Mutations in a minibinder against a Stomatobaculum longum oxidoreductase

The target is an SDR family NAD(P)-dependent oxidoreductase from Stomatobaculum longum.

Target sequence: MTKMPNMNADTSVSRCPAALLTGASRGIGRAIALQLAKSGYDLFLLARKEQEKLEDCAALCRATGVRVVTRLTDISDSAACAEAFSNFDRHFSALNLLVANAGISHLGLLQDMTPEDWDHMIRTDLSSCFYLSRLAIPRMLRVG

Starting binder sequence: GRHILLIIAKSPEDVRNALRILRELAKEFPDDEETRRFLEKAARAAERMAGEDDDVPRPIIASN

All structures and binding changes here are computed from modelled interfaces, not measured.

Scoring I4K+L25A suggests better binding to the target than the starting design achieves. On the binder's strand, I4 pairs its backbone with target A102 and rests against target D125. K4 gives up the pairing but hydrogen bonds to the backbone of D125, an acidic residue that plausibly suits a lysine neighbor. In the binder's first helix, A25 keeps the leucine's contacts with target A31 and I32 while releasing Q35. Either mutation could be responsible, and both are carried forward: this variant becomes the parent, the best design so far.

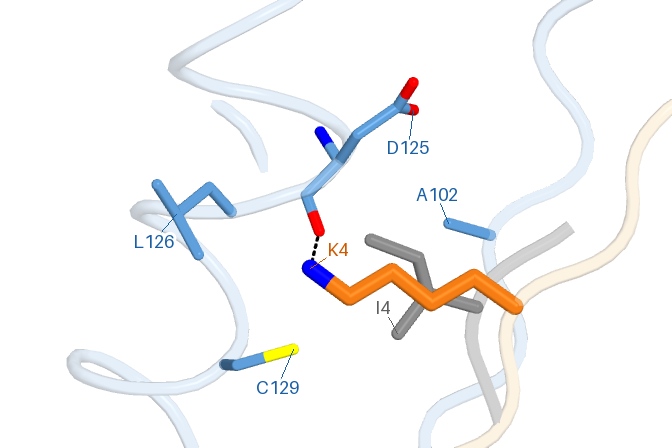
I4K beside target A102, D125, L126 and C129, with the old side chain gray, the new one orange and target residues blue. Each close-up shows one of several predicted models, with close polar atoms joined by dashes; some don't hold up in repeat predictions, and the text doesn't count them.

K10E+A25W appears highly detrimental to predicted binding. In the parent, K10 pairs its backbone with target N96 and touches M140, while A25 lies against target A31 and I32. The variant cannot be placed on the target with confidence, so its new contacts are unknown. Charge reversal or crowding by tryptophan could be at fault. The parent is kept.

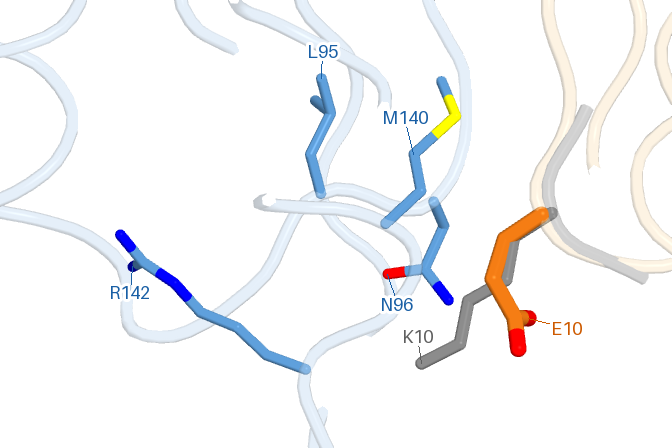
K10E with target L95, N96, M140 and R142.

K4Q+I7L+E24D seems to leave predicted affinity intact, and the parent stays. Q4 retains the hydrogen bond to the target D125 backbone and restores pairing with A102, which suggests that a positive charge is dispensable here. L7 still meets target V99, and D24 still meets target Q35, as befits two conservative substitutions.

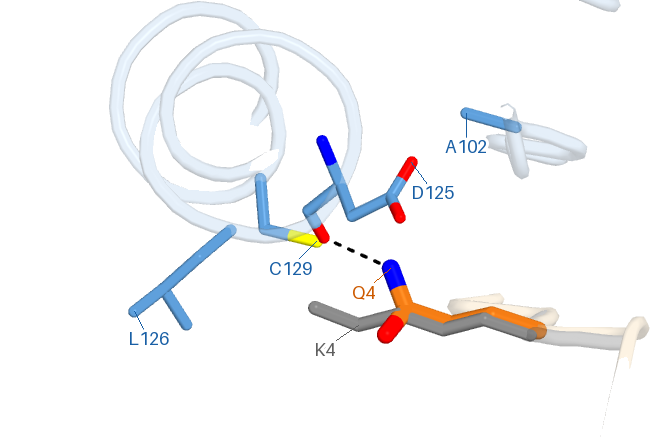
K4Q with target A102, D125, L126 and C129.

The computed affinity of the L6V+N17M+I21R variant comes out behind the parent's. V6 preserves the backbone pairing with target A100 and the contact with C129. In the first helix, M17 still touches target Y41 but loses the asparagine's hydrogen bond to it. R21 forms hydrogen bonds to target Q35 and S39, yet brings a charge beside the nonpolar L36, where isoleucine may be the better match.

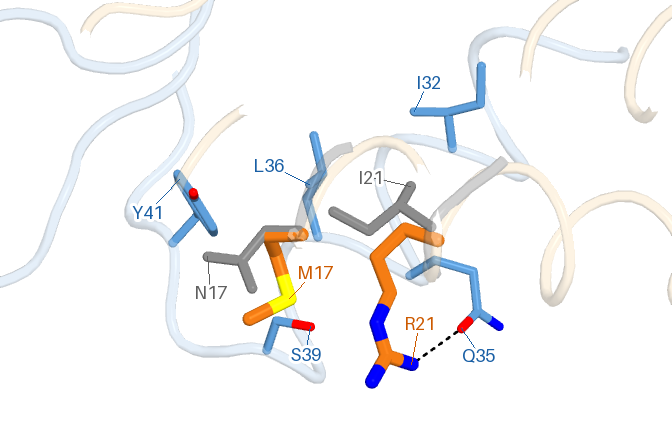
I21R and N17M with target I32, Q35, L36, S39 and Y41.

After K4F+L5S+I21M, the predicted affinity for the target is lower. F4 reaches target C129 but forfeits the hydrogen bond to D125. Where L5 lies against target I32 and N101, the small, polar S5 only grazes A100 and N101. M21 keeps target Q35 and L36, trading S39 for I32. The lost hydrogen bond and the thinner packing at position 5 are both plausible costs.

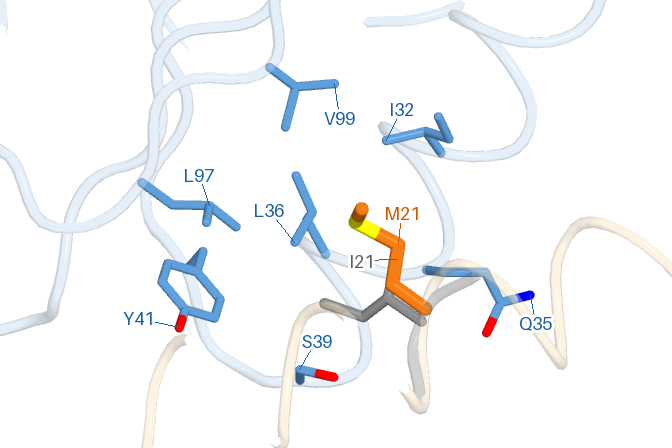
I21M among target I32, Q35, L36, S39, Y41, L97 and V99.

Scoring I8A+I21L+E24Q suggests poorer binding to the target. Binder I8 reaches from the strand to target L98, S133, I137 and M140, a largely nonpolar pocket. A8 keeps the backbone pairing with L98 but no longer reaches S133 or I137. L21 holds target L36 while losing Q35 and S39, and Q24 stays on Q35. Reduced packing at positions 8 and 21 probably accounts for the decline.

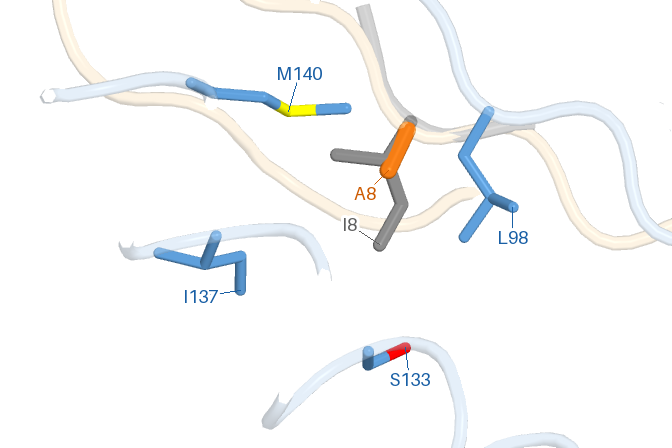
I8A with target L98, S133, I137 and M140.

I7F+A9Q+F29M appears very damaging to predicted binding. F7 touches target V99 just as isoleucine does, and Q9 settles against target L97, which alanine hardly reaches. In a binder loop, F29 covers target G27, I28 and A31, whereas M29 makes only glancing contact with A31. That loss may matter, as may the strain of fitting two larger side chains along the paired strand.

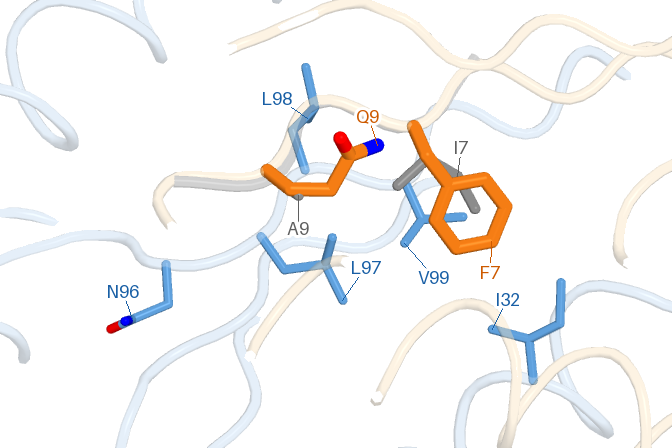
I7F and A9Q with target I32, N96, L97, L98 and V99.

N17S+E24K seems to leave modelled affinity where it is, so the parent is retained. Serine, like asparagine, hydrogen bonds to target Y41. K24 lies against target Q35 as the glutamate does, despite the opposite charge. Because glutamine is neutral, it probably places little demand on the charge at binder position 24.

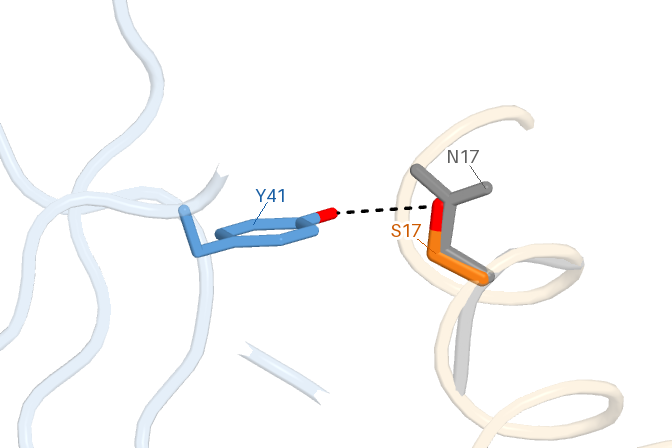
N17S beside target Y41.

The predicted affinity of the K4L+L5F+F29L variant falls far behind that of the parent. L4 touches target D125, L126 and C129, but its side chain cannot hydrogen bond. F5 adds target V99 to the leucine's contacts, while L29 keeps I28 and loses G27 and A31. The added nonpolar contacts on the strand do not rescue the variant, and the ring at position 5 may be too bulky.

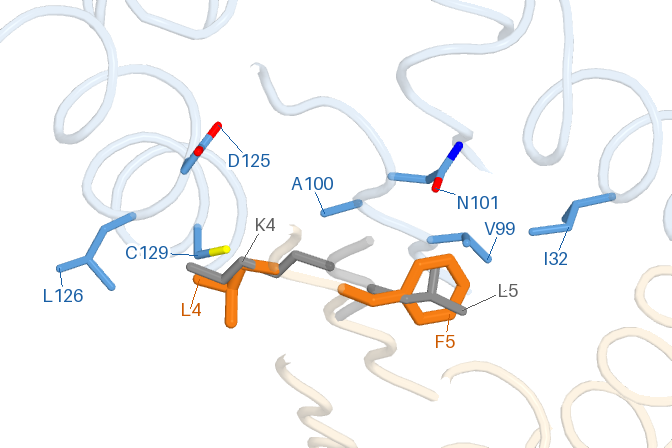
K4L and L5F with target I32, V99, A100, N101, D125, L126 and C129.

After I8W+D14A+N17D, the modelled affinity for the target is higher. W8 keeps the backbone pairing with target L98 and the contacts with L98, S133, I137 and M140, and it adds a hydrogen bond to S133. A large ring bearing an NH group is well suited to a nonpolar pocket containing a serine. A14 surrenders the aspartate's hydrogen bonds to target Y41 and N96 but still touches L97, and D17 maintains the asparagine's bond to Y41. Tryptophan is an attractive explanation, though it is not tested alone. All three mutations pass into the new parent.

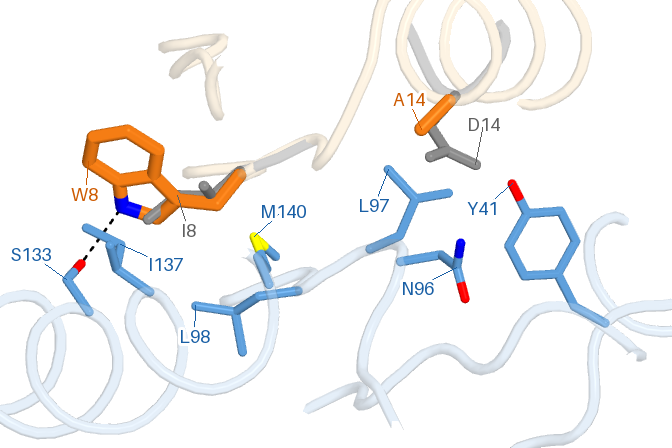
I8W and D14A with target Y41, N96, L97, L98, S133, I137 and M140.

Scoring K10F+I21L suggests weaker binding than this new parent's. F10 lies against target I137, M140 and L141, but the backbone pairing that K10 makes with N96 is gone. L21 retains target I32 and L36 and, as in the earlier leucine variant, loses Q35. Extra nonpolar contact apparently fails to repay a shorter strand pairing and an altered helix fit.

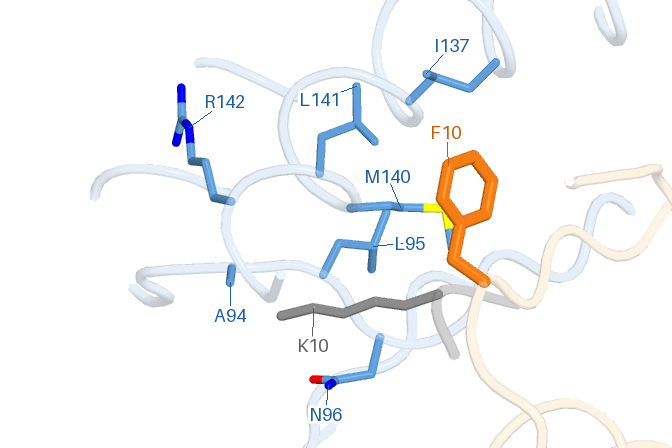
K10F with target A94, L95, N96, I137, M140, L141 and R142.

I21N+L39Y appears strongly detrimental to computed binding. N21 gains a hydrogen bond to target S39 but loses the isoleucine's contact with I32. In the binder's second helix, Y39 remains on target I28 and adds a hydrogen bond to N101. Meanwhile binder L5 and I7 lose touch with target I32 and V99, respectively. Two new polar bonds seem a poor exchange for this nonpolar packing.

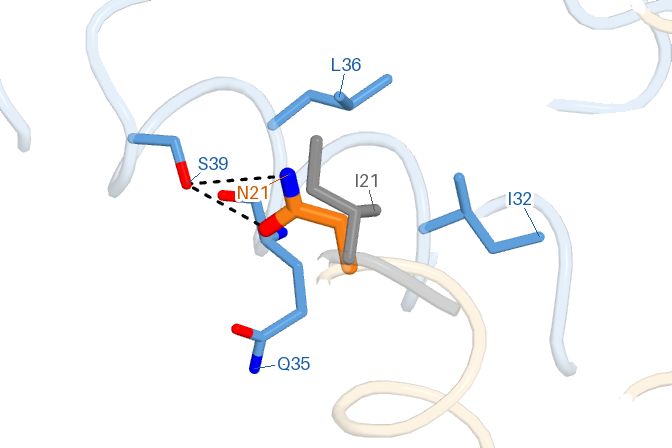
I21N with target I32, Q35, L36 and S39.

L5V+L6N+L39F seems to diminish predicted affinity. The shorter V5 keeps target N101 but falls short of I32. N6 preserves backbone pairing with target A100, although it sets an amide against the fairly nonpolar C129. F39 reaches target I32 in addition to I28, but binder I21 and L22 both lose I32, and W8 loses its bond to target S133. The cost may be spread across the interface.

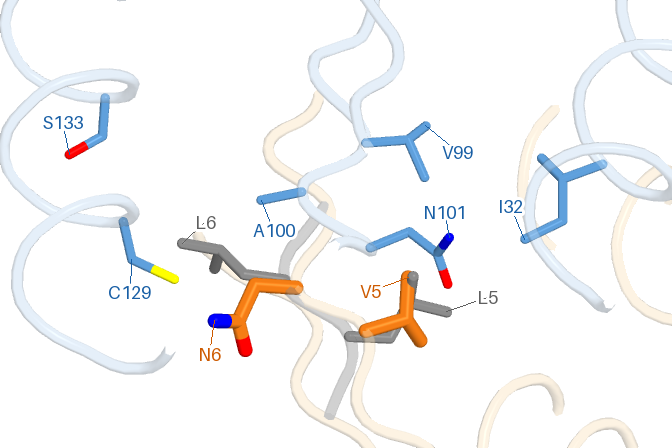
L6N and L5V with target I32, V99, A100, N101, C129 and S133.

Set against the parent, the modelled affinity of the K4I+W8A+E24Q variant comes out behind. I4 regains backbone pairing with target A102 and touches D125 and L126, but lacks the lysine's hydrogen bond. Q24 remains on target Q35. A8 again reaches only target L98 and M140, abandoning I137 and the bond to S133. Both variants with alanine at position 8 fare worse, consistent with a pocket that needs filling.

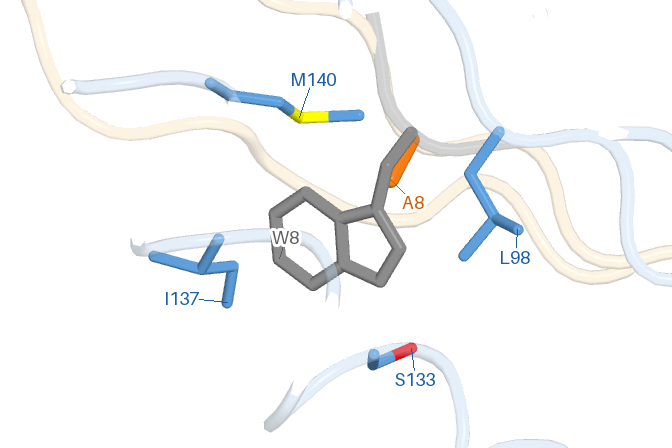
W8A with target L98, S133, I137 and M140.

After D17T+F38L, the predicted affinity for the target is essentially the same, and the parent stands. T17 touches target Y41 without the aspartate's hydrogen bond, and L38 in the second helix largely withdraws from target I28. Neither interaction seems essential, although a new hydrogen bond from binder H3 to target N101 may offset the losses.

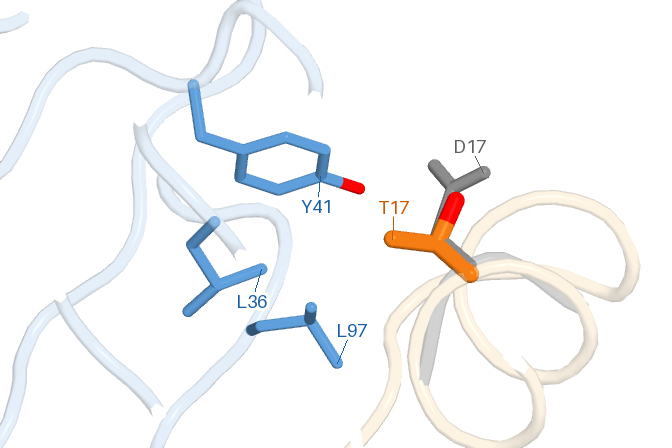
D17T with target L36, Y41 and L97.

Scoring I21R+E24T suggests much poorer binding to the target. R21 hydrogen bonds to target Q35 and touches L36 and S39, but leaves I32. T24 keeps the glutamate's contact with Q35. Arginine again seems ill matched to this partly nonpolar face of the target helix, though threonine's low helix propensity could also contribute.

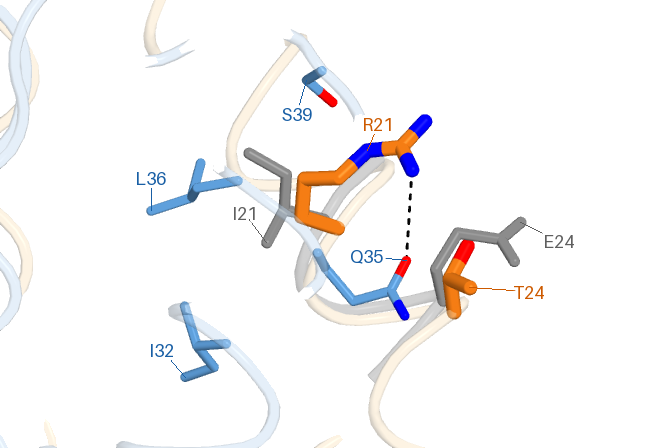
I21R and E24T with target I32, Q35, L36 and S39.

L5Q+I7L+R20H appears unfavorable for predicted binding. Q5 hydrogen bonds to target N101 and touches V99, but gives up the leucine's packing against I32. L7 stays on target V99, and H20, like the arginine it replaces, scarcely meets target S39. Since I7L is tolerated in an earlier variant and position 20 is peripheral, the polar residue at position 5 is the likeliest cause.

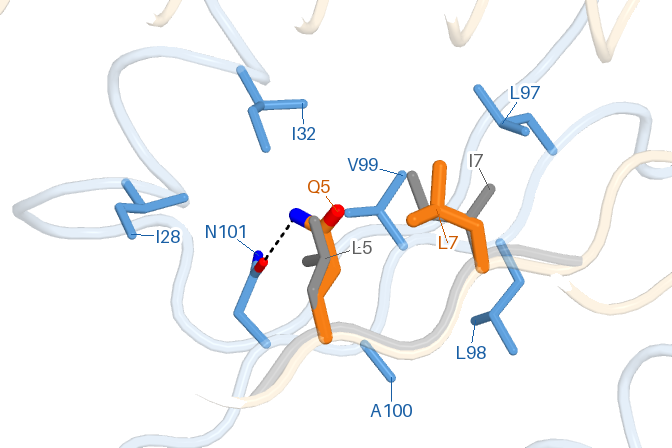
L5Q and I7L with target I28, I32, L97, L98, V99, A100 and N101.

H3L+I7Y+R20Y seems to diminish computed affinity sharply. Each new residue has the same partner as the old: L3 touches target I28, Y7 touches V99, and Y20 just brushes S39. These contacts do not explain the drop. However, both variants with an aromatic residue at position 7 fare much worse, hinting that space beside target V99 is limited.

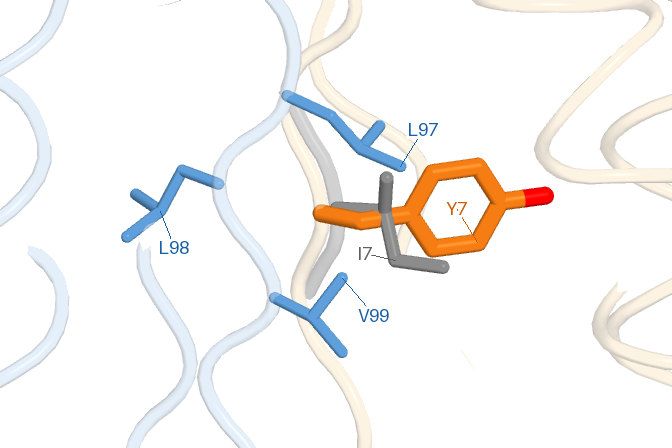
I7Y with target L97, L98 and V99.

The predicted affinity of the A9S+K10Q+A14L variant trails the parent's. S9 gains a hydrogen bond to the backbone of target N96 and contact with L97. Q10 still touches target M140 but loses the lysine's backbone pairing with N96, and L14 meets N96 where alanine meets L97. As with phenylalanine at position 10, the end of the strand pairing opens, which may outweigh the new bond.

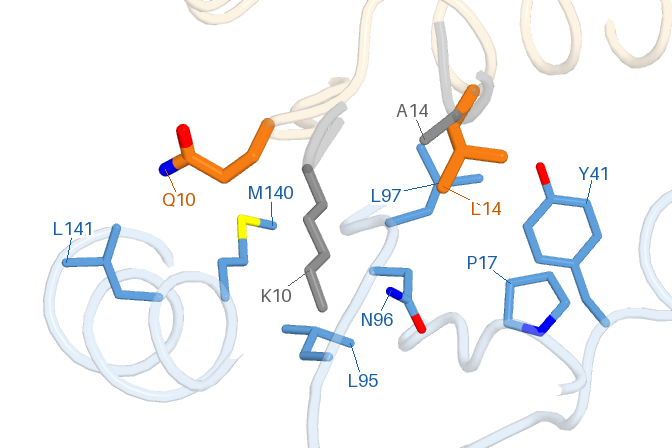
K10Q and A14L with target P17, Y41, L95, N96, L97, M140 and L141.

The best design overall is therefore the standing parent, I4K+L25A+I8W+D14A+N17D. Its modelled interface is confident, and it is predicted to bind far better than the starting design.

Final binder sequence: GRHKLLIWAKSPEAVRDALRILREAAKEFPDDEETRRFLEKAARAAERMAGEDDDVPRPIIASN

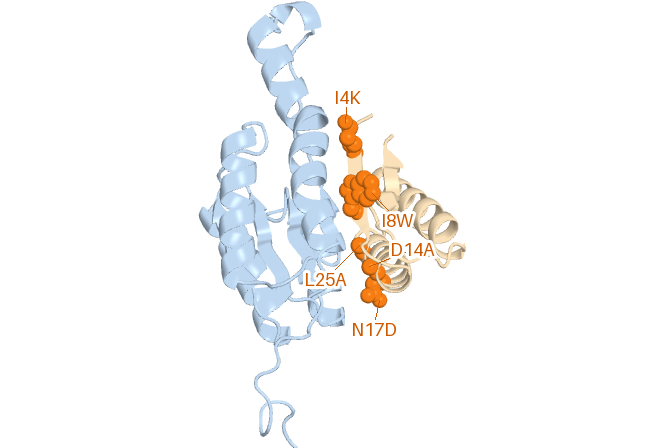
The final complex, with the target pale blue, the binder pale orange and side chains that differ from the start as orange spheres.

Because the mutations come in groups, the preferences of single positions are inferences. The predictions favor a binder strand whose backbone pairs with target A100, L98 and N96 through positions 6, 8 and 10. Position 8 wants a large, mostly nonpolar side chain for the pocket of target L98, S133, I137 and M140, and the best design has a tryptophan that also bonds to S133. Position 4 suits lysine or glutamine, which can bond to the target D125 backbone. Leucine is favored at 5 and 6, isoleucine or leucine at 7, and lysine at 10.

On the binder's first helix, the predictions favor isoleucine at 21, against target I32, Q35 and L36, and alanine at 25, beside target A31. Binder F29 is best kept, since both variants replacing it fare much worse. Position 17 accepts several small polar residues next to target Y41, and position 24 accepts either charge. The changes to avoid are alanine at 8, aromatic rings at 7, nonpolar residues at 4, loss of the backbone pairing at 10, and polar residues at 5 or 21, even when these form new hydrogen bonds.